We begin with a nanobody of 125 residues, modelled against an SDR family NAD(P)-dependent oxidoreductase from Varibaculum. The structures and binding outcomes here are all predictions, with no experiment behind them.

Here is the target: MSWVLVTGASSGLGLEFCNQLAGRGHNVVMVARRENVLVAEAQRIENYYGVTCEVLPADLATQPGLKAVARRLAAEKRPISLLVNNAGFALAEDFVDGSASQQVRGLNVMVRAVMLLSQTAASRMRRRGRGAILNVSSVASGTAMGTYAAHKTWVEIFSCALVEELRGSGVQVMALKPGTTDTGFFSKITTKIEDVPTIARLTPEYVVEQALNDLARGKVISVPSVIYKVMDFLTWKAPRSLVCRFTGYLQRDRFRV

And here is the starting nanobody: QVQLVESGGGSVQAGGSLRLSCAASGKTYLANAMGWFRQAPGKEREGVAALDLDQDVPYYADSVKGRFTVSLDNAKNTVYLQMNSLKPEDTALYYCAAETQYYSPGSGLSTSIYWGQGTQVTVSA

Folding the sequences together gives this model.
């Protein structure tokens, strides 16, 4: 059985990735900050699917956490055949008046960790002549929706660049651009909450299933759901100043209530 | 299942401070977020502050930004709400809440919200 490594593995899409990859017969290295959560979910996955889970508690915003995961990706025993760079988060504050330390933390998790873990994984996979990297971007990529959108745009473009660099090597890279999943606990905090229409809501199960199917088909970019495929197309084809003004307005309205 | 018990409510004059505590017990590792909601008389329950437990990222309602701070003592499984510069409009019943996730192979990822009993905060002019 092959080994896959998933960051942000304790909840949300990351946990769903662990579950579906285990259901496909892969052993899983689960990376997240909270060890007790990882241990509980690893046991659950092992018991249900009959695979092996390795728990790797690490804070990807820190140098030691990043080095620990990079070391695991470089290991000769139980080599990683698929890296899923999923860890990330959005901040609900204006950038200018917000926390610099939180912004740096977001950059380190969503940009620096993706860059450095992908470098280590790609180097080892290319040497073996096979492997895959799945980088979780967002449909916010290409929009003016805060530093989160900037980071996710970096991830999308970086993934495309890495595809071209690794062409012919046997190493595959894909960017996943999920849309909105079910409404979260936090949307109720900002007090200006409009539910996403039912037709546009996505489940983590659907998003991950589509992503893994698209990876198997050799896709470079995966955008689950026709609605989000259309929105993503418009984001990248419409005049940049209009996209930025419109999505920037939506960002300000969402968090200024 | 997760159980939540609030404490620290009371009466204070405008400009004063209070600290609410929410002790979590049970399968607390299932929680991916914890936070505070409040309900003033005659109004709908509204969100006040919450903490993403995976990323350690706080969220605040605009009405409390800069005055309230949410934090977690992971060793005690206790979430705090430090309320400074209190105003009469902060008077409400404050509820602790925890969002949990569980995974079922047939139905995927599901969420549930667990609520505390509430603690009263009264701010007099």

Numbering runs sequentially along each chain, without an antibody scheme. The binder's A33, F37 and A50 gather around the target's F185, F186 and I189. CDR2 reaches the target's S10, S11, R33, R34 and F89, while CDR3 stretches toward its L15, N19 and Y48. Each trial mutates the current lead, the best design so far.

## Trial 1: N32R/Q55D

The binder's N32 grazes the target's S11 and R34, while its Q55 rests on F89 and makes a backbone hydrogen bond to R33. It seems from the prediction that N32R/Q55D binds more strongly than the start, so both mutations carry forward.

R32 only skims the target's R34. D55 keeps F89 but loses its bond, and the binder's L53 and L109 gain backbone bonds to the target's R33 and E205. We cannot credit either mutation alone.

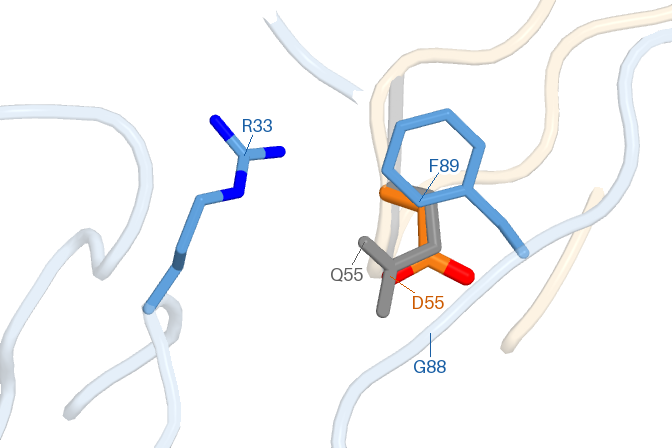
Q55D beside the target's R33, G88 and F89, with the old side chain gray, the new one orange and target residues blue. Only one of the repeated predictions is pictured each time, with dashes for its possible hydrogen bonds; only those that persist from model to model count as bonds in the text.

## Trial 2: G35Y

The binder's G35 lies just within reach of the target's F186. The G35Y variant is one to drop, with weaker predicted binding.

Tyrosine meets the target's F186 and I189, but the binder's L53 and Q101 lose bonds to R33 and G12. Its bulk may shift an already snug fit.

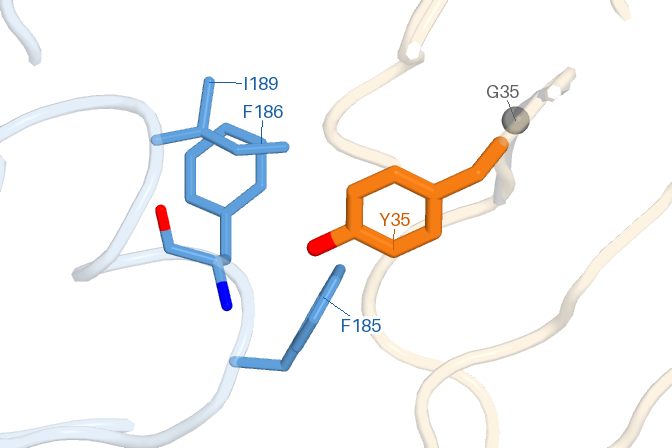
G35Y with the target's F185, F186 and I189.

## Trial 3: R32S/L109F

The binder's R32 skims the target's R34, and its L109 sits against G12, L15 and P204, with a backbone bond to E205. For R32S/L109F, modelled binding deteriorates sharply.

S32 remains peripheral. F109 trades the target's G12 for contact with E16 and E205, and CDR2's backbone bonds rearrange. The ring may fit poorly, or the arginine may be missed.

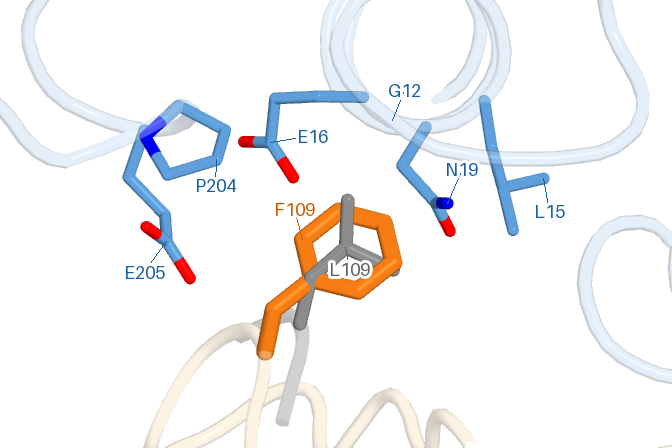
L109F with the target's G12, L15, E16, N19, P204 and E205.

## Trial 4: Y59F

The binder's Y59 leans on the target's A92, I189 and T190. With Y59F, the binder is expected to bind about as before, and the lead stands.

Phenylalanine retains the target's A92 and T190, suggesting that the hydroxyl contributes little.

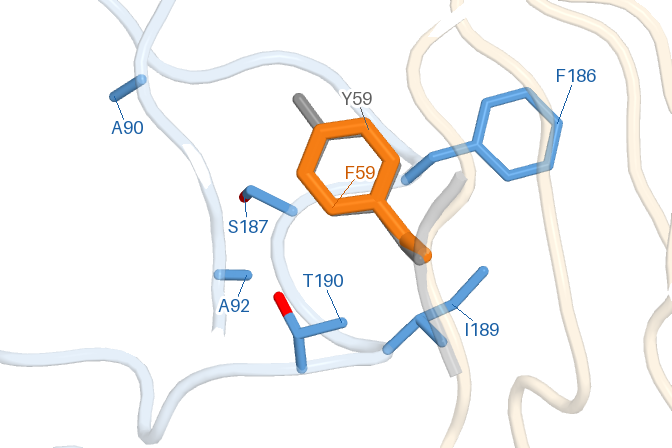
Y59F with the target's A90, A92, F186, I189 and T190.

## Trial 5: Y103L

The binder's Y103 touches the target's N19 and R44 and hydrogen-bonds to Y49. The Y103L variant appears, in the model, to bind more strongly and becomes the current lead.

Leucine nestles among the target's L15, N19 and I45 and makes a backbone bond to E41, while the binder's P105 gains R44 and Y49. A smaller side chain probably lets the loop settle against these helices.

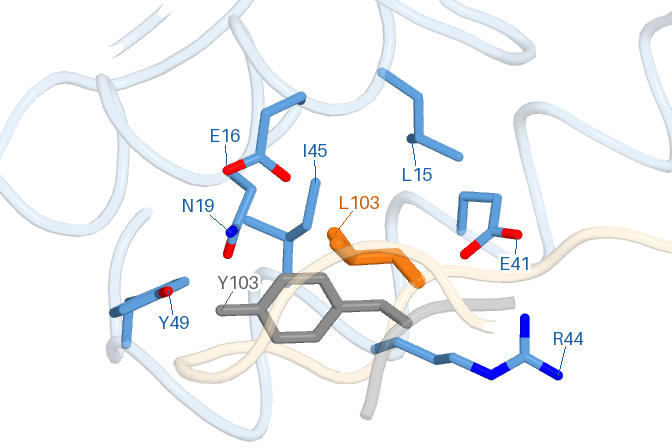
Y103L with the target's L15, N19, E41, R44, I45 and Y49.

## Trial 6: P105L/L109Y

The binder's P105 rests on the target's R44, Y48 and Y49, and its L109 on G12, L15 and P204. We drop P105L/L109Y, which is computed to bind worse.

L105 exchanges the target's Y49 for I45. Y109 bonds to the G12 backbone but loses L15 and the E205 bond, and the binder's L103 loses E41 and I45. Losing proline's rigidity or adding a ring could each unsettle the loop.

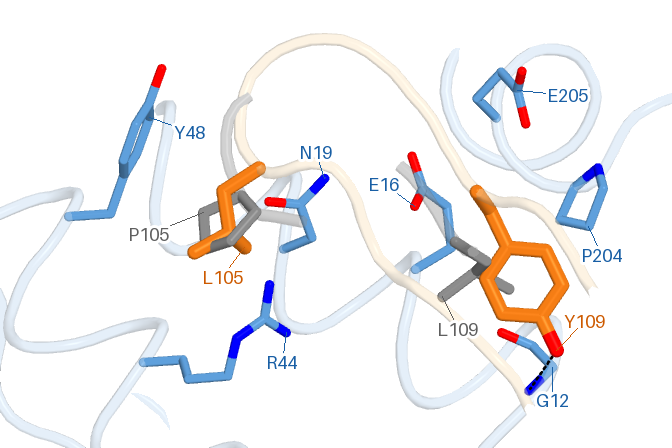
P105L/L109Y with the target's G12, E16, N19, R44, Y48, P204 and E205.

## Trial 7: L53N/L103Y

The binder's L53 brushes the target's R33 and R34, while its L103 lies among L15, N19 and I45. For L53N/L103Y, predicted binding falls steeply, and we keep the lead.

The complex is too uncertain to read contacts from. Earlier leads tolerated Y103, which casts suspicion on L53N, though that mutation is never tested alone.

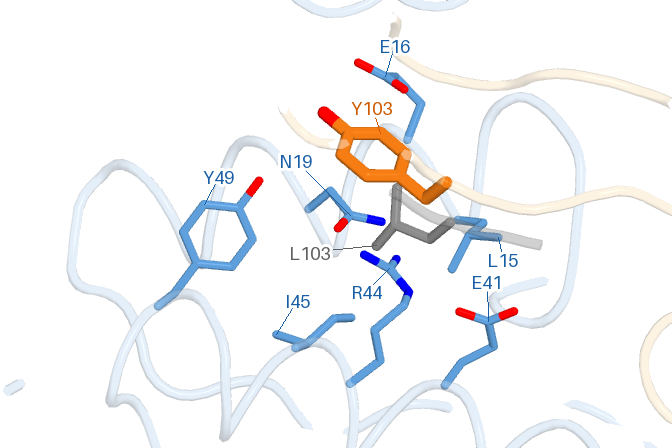
L103Y with the target's L15, N19, E41, R44, I45 and Y49.

## Trial 8: L103N

The binder's L103 touches the target's L15, N19 and I45, with a backbone bond to E41. Given L103N, the binder is predicted to bind much as before, so leucine stays.

Asparagine loses the target's I45, keeps the rest and adds a hydrogen bond to N19. It is close to leucine in size, so fit may matter more here than hydrophobicity.

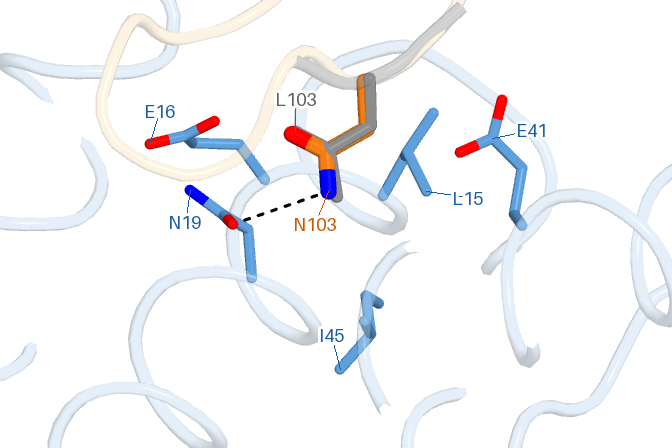
L103N with the target's L15, E16, N19, E41 and I45.

## Trial 9: L109V

The binder's L109 contacts the target's G12, L15 and P204 and bonds through its backbone to E205. The model suggests that L109V binds about as strongly as the current lead, which we retain.

Valine keeps only the target's L15. Apparently a modest hydrophobic contact suffices.

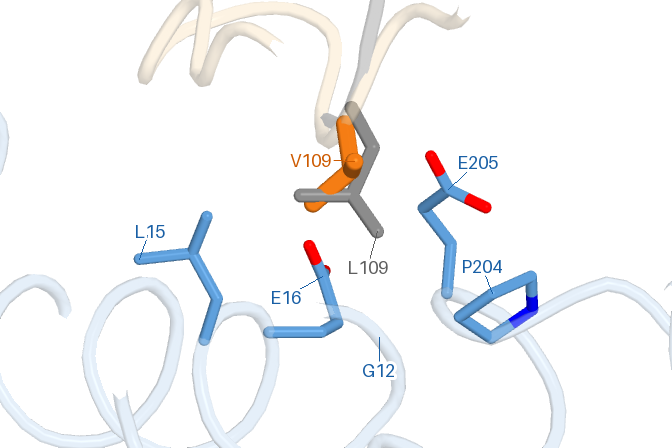
L109V with the target's G12, L15, E16, P204 and E205.

## Trial 10: Y102R

The binder's Y102 lies against the target's R44. The Y102R variant brings no predicted gain or loss and is set aside.

Arginine keeps that contact despite bringing two positive charges together. Perhaps stacking offsets the repulsion.

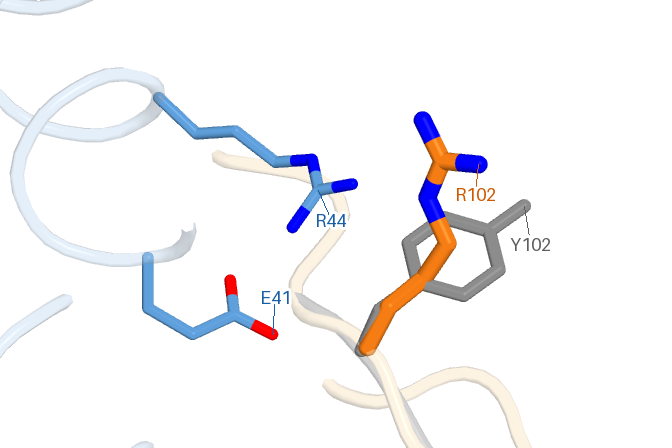
Y102R with the target's E41 and R44.

## Trial 11: G108L

The binder's G108 makes glancing contact with the target's E16, N19 and E205. For G108L, computed binding deteriorates, so glycine stays.

Leucine finds no consistent partner, and the binder's P105 loses the target's R44 and Y48. Glycine probably permits a loop shape that leucine disfavors.

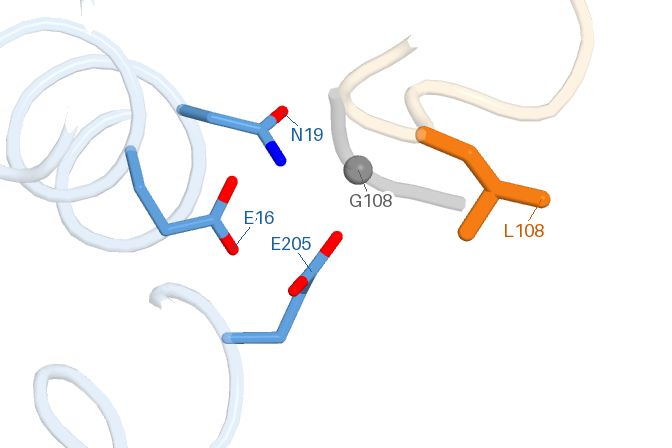
G108L with the target's E16, N19 and E205.

## Trial 12: Y59S

The binder's Y59 now rests on the target's A92 and T190. With Y59S, modelled binding is about the same, and the lead is unchanged.

Serine merely grazes the target's I189 and T190. So the ring, like the hydroxyl, seems dispensable.

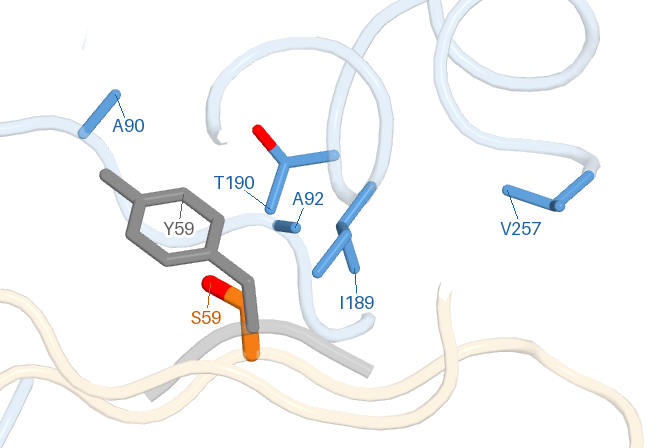
Y59S with the target's A90, A92, I189, T190 and V257.

## Trial 13: D54L

The binder's D54 hydrogen-bonds to the target's S10 and S11, forms a salt bridge with R34 and makes a backbone bond to R33. D54L is predicted to bind far less strongly than the current lead and is discarded.

Only the backbone bond survives. Leucine is similar in size but cannot replace the carboxylate's charge or hydrogen bonds, which likely explains the loss. A new salt bridge from the binder's D56 to the target's R33 does not compensate.

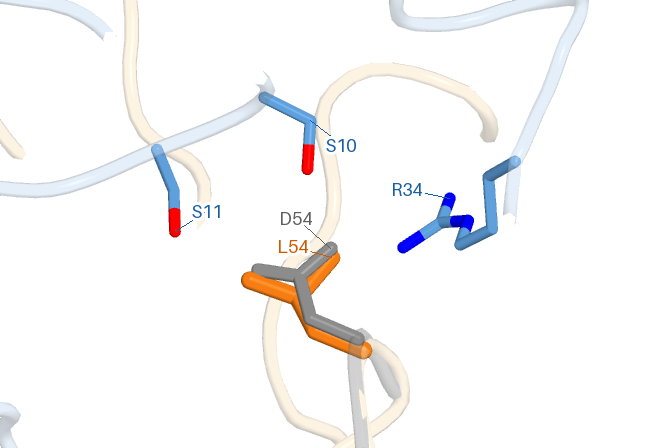
D54L with the target's S10, S11 and R34.

## Trial 14: R32Y

The binder's R32 hovers near the target's S11, G12, R34 and D182 through G184. R32Y is one to leave behind, as it is expected to bind worse.

Tyrosine skims only the target's S11, R34 and G184. Arginine's charge may suit the nearby D182, but such faint contacts do not settle the reason.

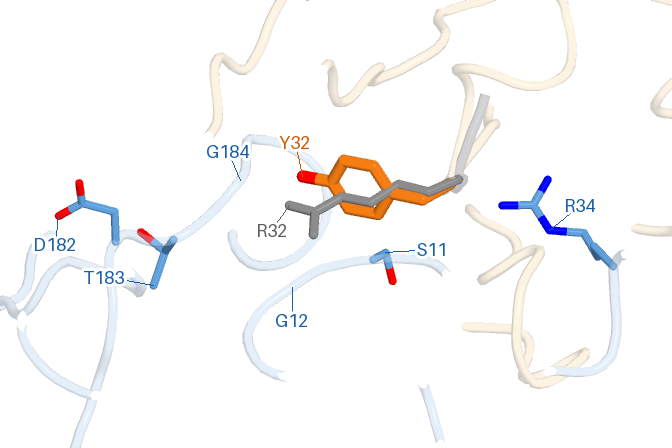
R32Y with the target's S11, G12, R34, D182, T183 and G184.

## Trial 15: D55Y

The binder's D55 touches the target's F89. For D55Y, predicted binding improves, giving us a new lead.

Tyrosine lies across the target's A87, G88 and F89 and hydrogen-bonds to the G88 backbone. Its ring probably covers loop surface that aspartate left open, outweighing the bond that the binder's E99 loses to the target's F185.

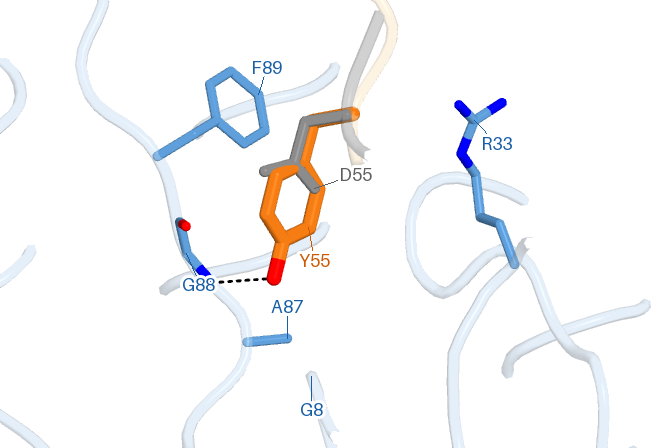
D55Y with the target's G8, R33, A87, G88 and F89.

## Trial 16: L109K

The binder's L109 touches the target's G12, L15, E16 and P204, with its backbone bonded to E205. With L109K, the binder is predicted to bind less readily, so we keep leucine.

Lysine retains only the target's G12 and P204 and forms no salt bridge with either glutamate. Valine kept L15 and held level, so losing that hydrophobic contact may be the cost.

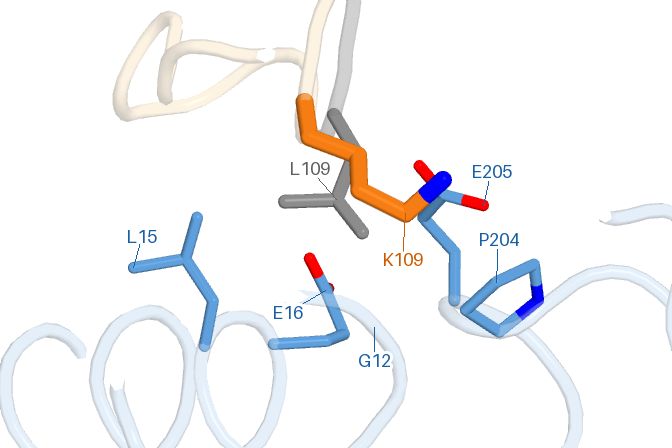
L109K with the target's G12, L15, E16, P204 and E205.

## What the target wants

The best design comes from trial 15. It carries N32R/Q55Y/Y103L relative to the start, has a confidently modelled interface and is predicted to bind far better.

Here is its sequence: QVQLVESGGGSVQAGGSLRLSCAASGKTYLARAMGWFRQAPGKEREGVAALDLDYDVPYYADSVKGRFTVSLDNAKNTVYLQMNSLKPEDTALYYCAAETQYLSPGSGLSTSIYWGQGTQVTVSA

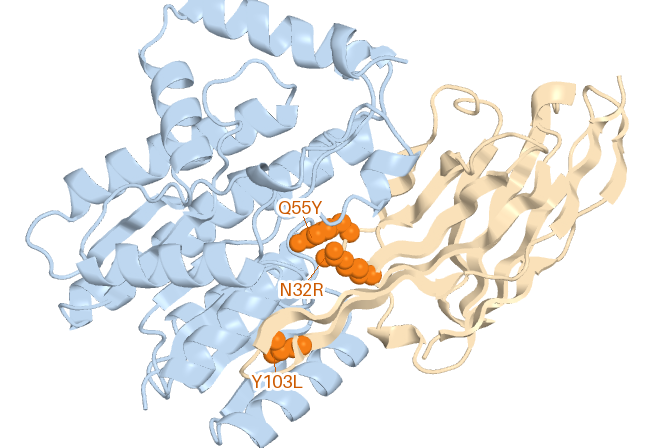
The final complex, with the target pale blue, the binder pale orange and side chains that differ from the start as orange spheres.

In CDR2, the predictions favor aspartate at binder position 54, facing the target's S10, S11 and R34, and tyrosine at 55, over its A87 to F89. The binder's A33, F37 and A50 meet the target's hydrophobic F185, F186 and I189 patch. Those three positions go unmutated, but nearby position 35 prefers glycine to tyrosine.

In CDR3, they favor a medium-sized leucine or asparagine at 103, against the target's L15 and N19, glycine at 108, and leucine or valine at 109, also against L15. Binder positions 59 and 102 tolerate the substitutions tried, and 32 does better with arginine than tyrosine.

They argue against removing the carboxylate at 54, adding bulk at 35 or 108, and placing lysine at 109. Rings at 109 and changes to L53 or P105 also call for caution, though these appear only in paired mutations.